Side-chain changes in a minibinder against a Kentron acyl-CoA thioester hydrolase

The target is an acyl-CoA thioester hydrolase from unclassified Candidatus Kentron, possibly a single domain of it.

Target sequence: MRVYREDTDDLGIVYYANYLKFMGRARSEWLRNLGFDQTVSMRERNITFVIRKVAVDFLRPARLEDMLIVGATLQGFGPASLHFEQEVSSMTGALLCRGHVRIACVSVDTLRPRRVPRDLMMRF

Starting binder: QPSPLDGLRFTLESDDGDVVTISYAQARDAYEKNKDKLDDKNPGLLYDGKRYWLTSVEDEAPSGDDDNLVNPINASELADVLYELFEGSARLQ

Computed backbone of the complex, before any changes:
């Protein structure tokens, strides 16, 4: 992905919060590639994933016009949770941001824990 | 009634190499006391008389069994906190 003006401050440096957005999009794409569309699942299955725990290291600044690679690797899972390691890197391989993100499967209306769908787990 | 934000810890570094880890309450207090002193061109937090930048954020609240927690971290709320406390009052439009 490319860093655009709206991702940065007046000096062309990416806001800290935008790394969370980039990593969140990568998790959404990871789920989509395994057949889990969050909008469809919310509407038809009454489930979604929410952040349960997060740790993020901001190692080096990303800048306007940088090309970024945003990764999401499943490191582990529980009955109702997925544990990700995530990285934001430059095209040249420099590590800019690292995240450890635990997401939980919950009912949309109650936010109570729900088992990760079996059809999703079979694709890990 | 604890807020989901109460478990957040922020690690900060200064230009002269000092490193501190502070709670959400400490970061909020420092922000409120010093927000009129920040330069929009040099975002960061004035803490204990020194300018710091954010190097990490972590939720250090006790991790209960994942199957039993009902108060998740709101991603938008976390993003808003980072914008407010460490990146000035401005948001991208």
């Amino acid at each position: 992905m490319r860093v655009y003006r709206e991702d940065t401050d007046d000096l062309g440096i990416v806001y800290y919060a935008n790394y969370l957005k980039f990593m969140g999009r990568a998790r959404s794409e990871w789920l989509r590639n395994l057949g889990f569309d969050q909008t469809v699942s919310m509407r038809e299955r009454n489930i979604t994933f929410v952040i349960r725990k997060v740790a993020v290291d901001f190692l080096r600044p990303a800048r306007l016009e940088d090309m970024l690679i945003v990764g999401a690797t499943l490191q582990g899972f529980g009955p109702a949770s997925l544990h990700f390691e995530q990285e934001v890197s430059s095209m040249t391989g420099a590590l800019l941001c690292r995240g450890h993100v635990r997401i939980a499967c919950v009912s949309v209306d109650t936010l109570r824990p729900r088992r990760v769908p079996r059809d999703l787990m079979m694709r890990f | 009634q604890p807020s989901p934000l109460d478990g957040l810890r922020f690690t900060l570094e200064s230009d002269d190499g000092d490193v501190v880890t502070i709670s959400y309450a400490q970061a909020r207090d420092a922000y409120e006391k010093n927000k009129d002193k920040l330069d929009d061109k040099n975002p960061g937090l004035l803490y204990d008389g020194k300018r710091y930048w954010l190097t990490s954020v972590e939720d250090e609240a006790p991790s209960g069994d994942d199957d039993n927690l009902v108060n998740p971290i709101n991603a938008s709320e976390l993003a808003d906190v980072l914008y407010e406390l460490f990146e000035g009052s401005a948001r991208l439009q």

None of these binders has been made or assayed, so every structure and binding effect is a computed prediction.

1. The first mutant is V57W. Binder V57 sits on strand 4, shares backbone hydrogen bonds with target V56 and rests against target V56 and F58. Predicted binding is sharply reduced, and the starting design remains the template, the best design so far. No reliable bound pose emerges. Tryptophan is probably too bulky to let the paired strands lie together.

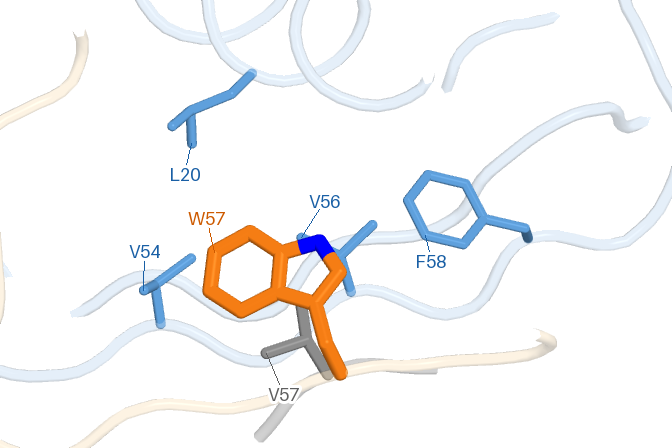
V57W with target L20, V54, V56 and F58, showing the old side chain in gray, the new one in orange and target residues in blue. In every panel, a dashed line is a polar contact in that particular model; the discussion ignores those that don't recur across predictions.

2. L82A shortens a leucine on binder helix 2 that touches target Y16, A17 and L20. The change reduces predicted binding and is dropped. Alanine reaches only A17, and despite some new contacts nearby, binder L54 and Y83 lose hydrogen bonds to target Y16 and N18. Leucine likely fills a nonpolar space that a methyl group cannot.

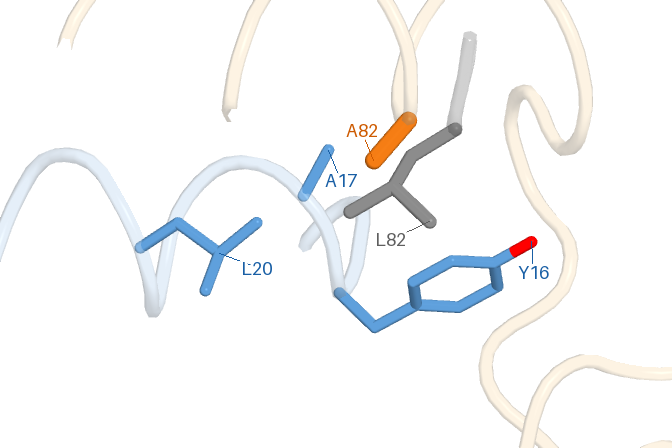
L82A beside target Y16, A17 and L20.

3. L92W alters a loop residue near the binder's C-terminus that has no lasting contact with the target. Predicted binding is essentially unchanged, and the template stays. The tryptophan merely grazes target Y16, presumably burying too little surface to matter.

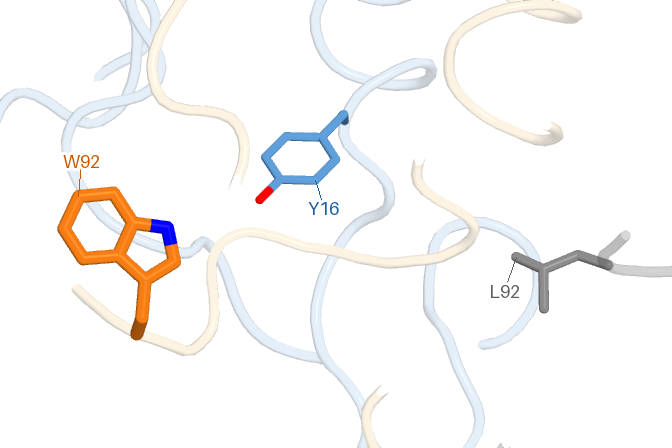
L92W near target Y16, with the old binder superimposed on the new pose.

4. P72A replaces a binder loop proline that lies against target V50 and L111. The mutant is level with the template in predicted binding and is not kept. Alanine only brushes target V50 and I51, which suggests that the proline's contacts contribute little.

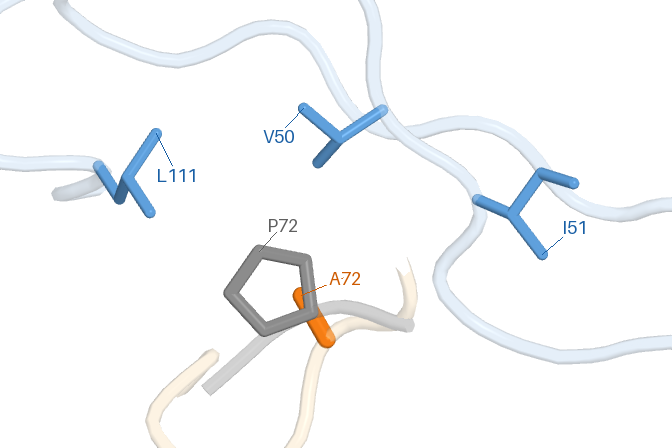
P72A with target V50, I51 and L111.

5. L82W puts the largest side chain in place of the leucine that meets target Y16, A17 and L20. Predicted binding stays about the same, so leucine is retained. Tryptophan touches target A17, L20, V56 and F58, and the pose shifts. Binder T55 and V57 now pair with target V56 and V54, while binder L54 loses its hold on target Y16 and F58. The ring seems to be accommodated by a slide in strand register that trades old contacts for new ones.

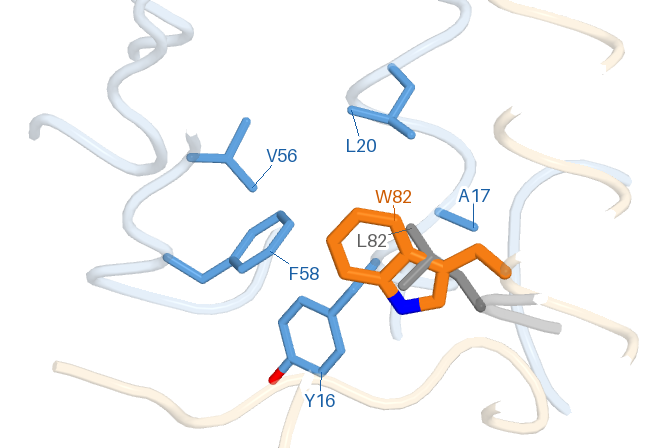
L82W among target Y16, A17, L20, V56 and F58.

6. G88P changes a loop glycine just beyond binder helix 2 that makes no steady contact with the target. Predicted binding is improved, and this mutant becomes the template. Proline makes no steady contact either, so contacts do not explain the gain. Its constrained backbone may steady the neighboring binder F86 and E87, which both touch target Y16.

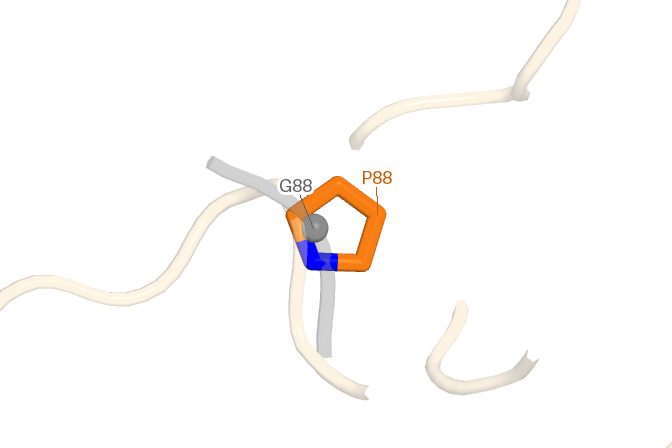
G88P, with no target residue near enough to be drawn.

7. F86L swaps out the phenylalanine on binder helix 2 that leans on target Y16. With predicted binding reduced, the change is discarded. Leucine still touches Y16. Farther off, binder L69 gains contact with target P113, but binder I73 loses its backbone pairing with target I51. An aromatic ring may suit the tyrosine better and help hold the helix in place.

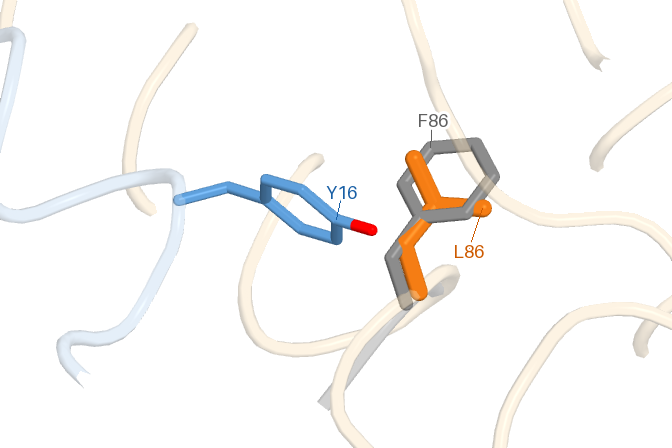
F86L next to target Y16.

8. L82F tries phenylalanine at the leucine facing target Y16, A17 and L20. Predicted binding falls, and the template keeps its leucine. The ring preserves those contacts and adds target F58, but binder V57 loses its own contact with F58. Extra bulk here appears to compete with strand 4 for space: phenylalanine intrudes on a neighbor's contact, whereas tryptophan breaks even in a shifted pose.

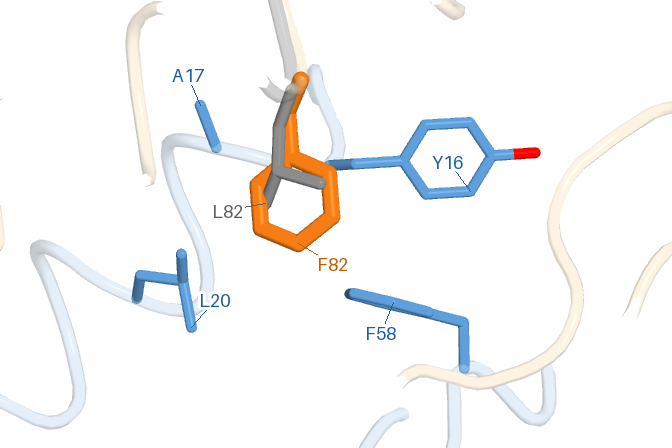
L82F with target Y16, A17, L20 and F58.

9. V57E places a charge at the binder valine that pairs with target V56 and nestles against V56 and F58. The result is a large reduction in predicted binding, and the mutant is set aside. As with tryptophan, no dependable pose is found. Burying a carboxylate among nonpolar groups is costly, so the two changes together suggest that this site needs a side chain both compact and hydrophobic.

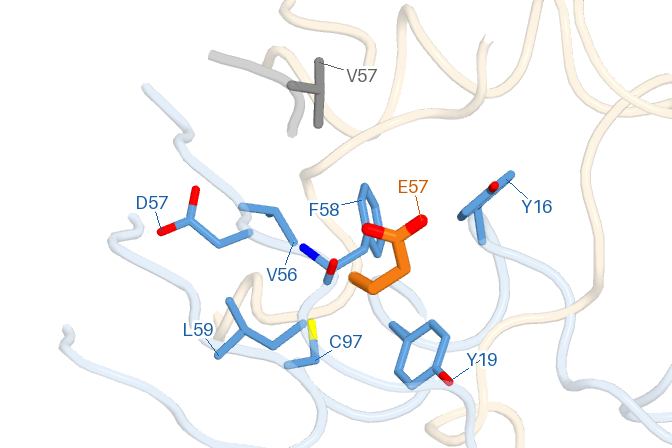
V57E superimposed on the earlier design's pose, with target Y16, Y19, V56, D57, F58, L59 and C97.

10. A75V enlarges an alanine on binder helix 2 that only skims target I51. Predicted binding improves, and the change joins G88P in the template. Valine settles against target L20 and K21. Elsewhere, binder E60 gains contact with target K53, binder A61 pairs its backbone with target R52, and binder S63 hydrogen-bonds to R52. The added methyl groups probably fill a gap under the helix, seating the binder so that the strand pairing extends.

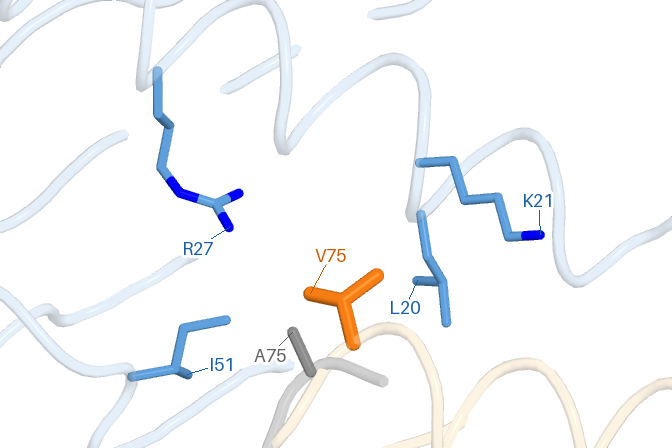
A75V with target L20, K21, R27 and I51.

11. S56Y replaces a serine on binder strand 4 that touches target D57. This mutant shows reduced predicted binding and is not carried forward. Tyrosine spreads over target A55, V56 and D57, but binder V75 moves from target L20 and K21 to I51, and binder L69 loses its backbone bond to target L111. The larger local contact may come at the cost of the helix's fit.

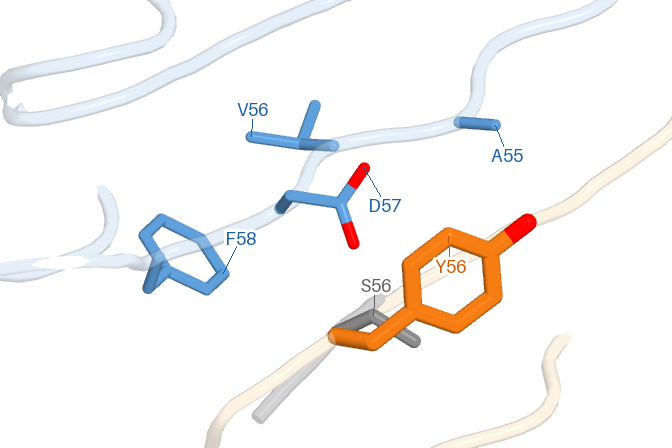
S56Y alongside target A55, V56, D57 and F58.

12. D59Y changes a strand 4 aspartate whose contact is a backbone pairing with target V54. Predicted binding hardly moves, leaving the template as it is. Tyrosine keeps the pairing and adds side-chain contact with target I51 and V54, while the bond between binder L69 and target L111 disappears. Gain and loss may cancel.

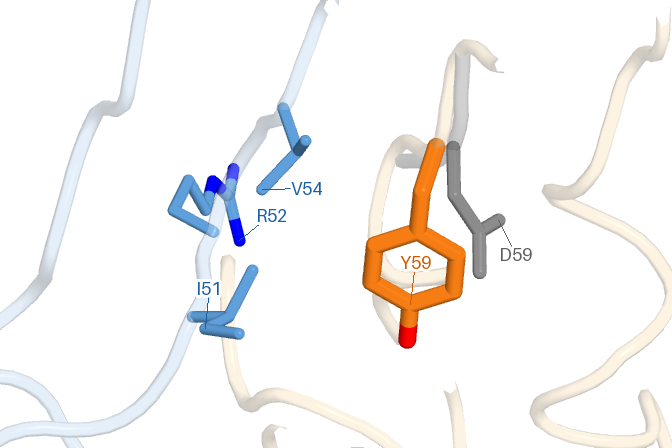
D59Y with target I51, R52 and V54.

13. D59F puts phenylalanine at the same aspartate, opposite target V54. Predicted binding is again unchanged, and aspartate stays. The backbone pairing survives and the ring reaches target I51 and R52, but binder N68 and L69 lose contacts with target R112 and L111. Since both aromatics match the aspartate, this position seems to work mainly through its backbone.

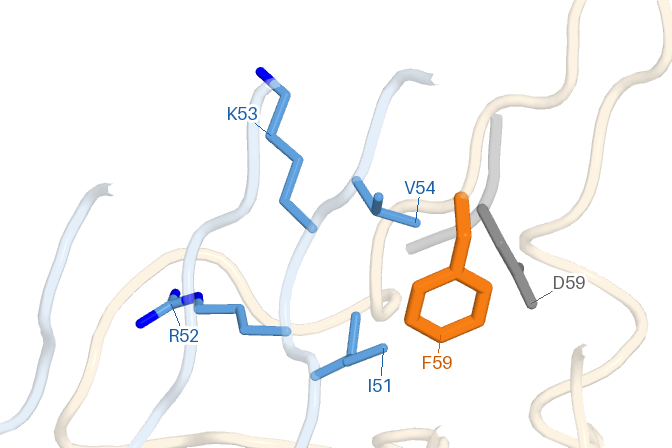
D59F with target I51, R52, K53 and V54.

14. I73V trims a carbon from a binder loop isoleucine that pairs its backbone with target I51 and touches target I51 and K53. The change lowers predicted binding and is not adopted. Valine is left with a glancing contact to I51 and no backbone bond. Binder S63, N68 and L69 also lose contacts with target R52, R112 and L111. The longer side chain likely helps anchor this whole stretch of the binder.

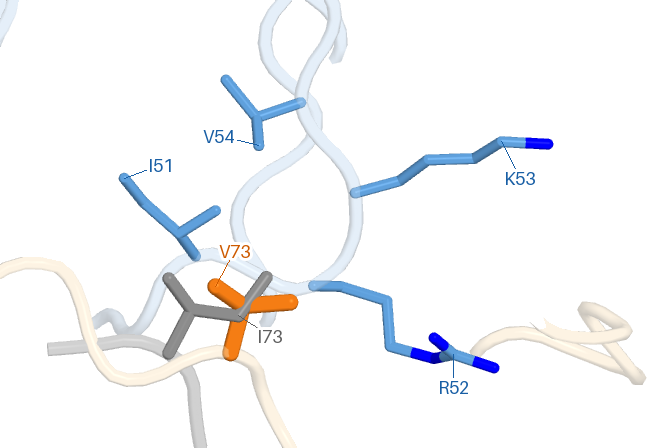
I73V beside target I51, R52, K53 and V54.

15. Y83M replaces a tyrosine on binder helix 2 that lies against target Y15 and A17 and hydrogen-bonds to target N18 and K21. There is no clear change in predicted binding, so the template stands. Methionine keeps the nonpolar contacts without the hydrogen bonds. Those bonds may be worth little because water can substitute for them.

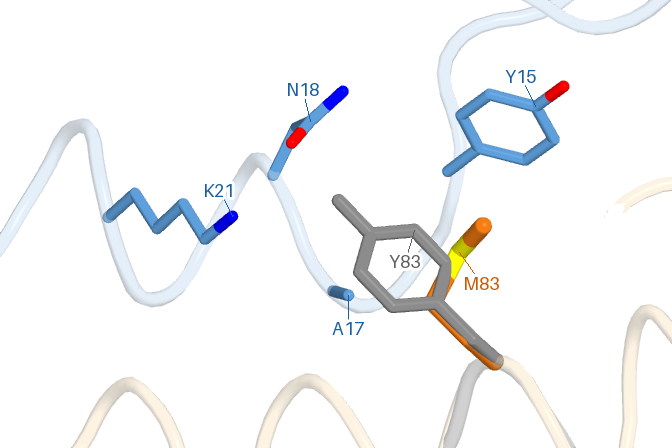
Y83M with target Y15, A17, N18 and K21.

16. E58V exchanges a glutamate on binder strand 4 that touches target A55. Predicted binding is reduced, and glutamate is kept. Valine still touches A55, so the local contact does not explain the drop. However, binder E60, A61 and S63 lose the contacts with target K53 and R52 that arrived with A75V, and binder V75 gains contact with target I51. A subtle reseating may be responsible.

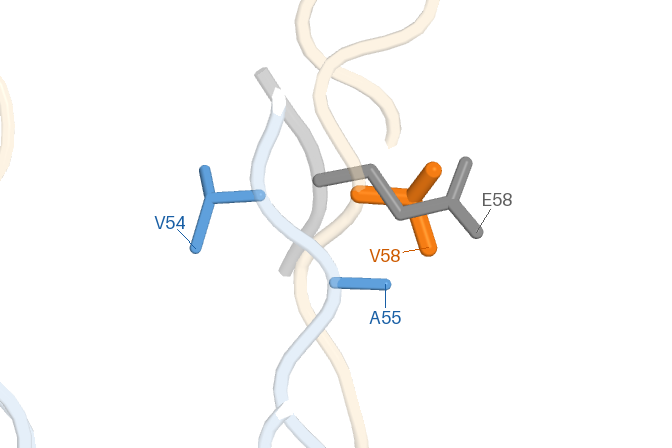
E58V next to target V54 and A55.

The best design is G88P/A75V, whose predicted binding is greatly improved over the start and whose modelled interface is confident.

Final binder: QPSPLDGLRFTLESDDGDVVTISYAQARDAYEKNKDKLDDKNPGLLYDGKRYWLTSVEDEAPSGDDDNLVNPINVSELADVLYELFEPSARLQ

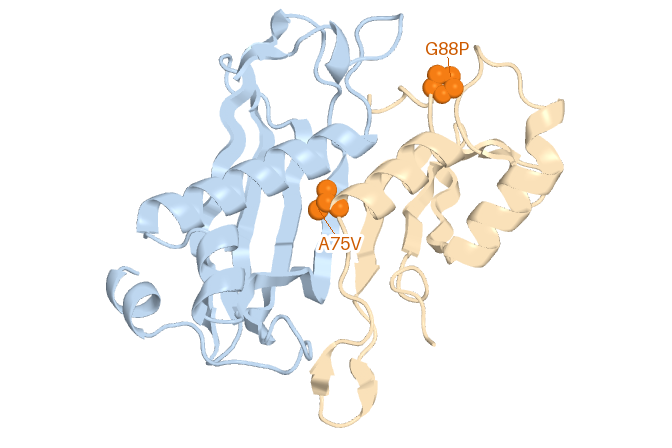
The final complex, with the target in pale blue, the binder in pale orange and the side chains that differ from the start as orange spheres.

The predictions favor a binder that pairs its backbone along the target strand from I51 to F58 and lays a helix over target Y15, Y16, A17, L20 and K21. On the binder's strand, position 57 needs a compact hydrophobe such as valine against target V56 and F58, and bulk or charge there is the most costly change. Serine is preferred to tyrosine at 56, and glutamate to valine at 58. In the loop before the helix, the full length of I73 is favored against target I51 and K53.

On the binder's helix, the predictions favor valine at 75 against target L20 and K21, leucine at 82 against target Y16, A17 and L20, and phenylalanine at 86 against target Y16. Proline at 88 helps without any steady contact, and binder positions 59, 72, 83 and 92 tolerate the changes tried. Avoid shrinking the side chains at 73, 82 and 86, and avoid adding aromatic rings merely to touch more of the target: at 56, 59 and 82, they give up contacts elsewhere and bring no gain in predicted binding.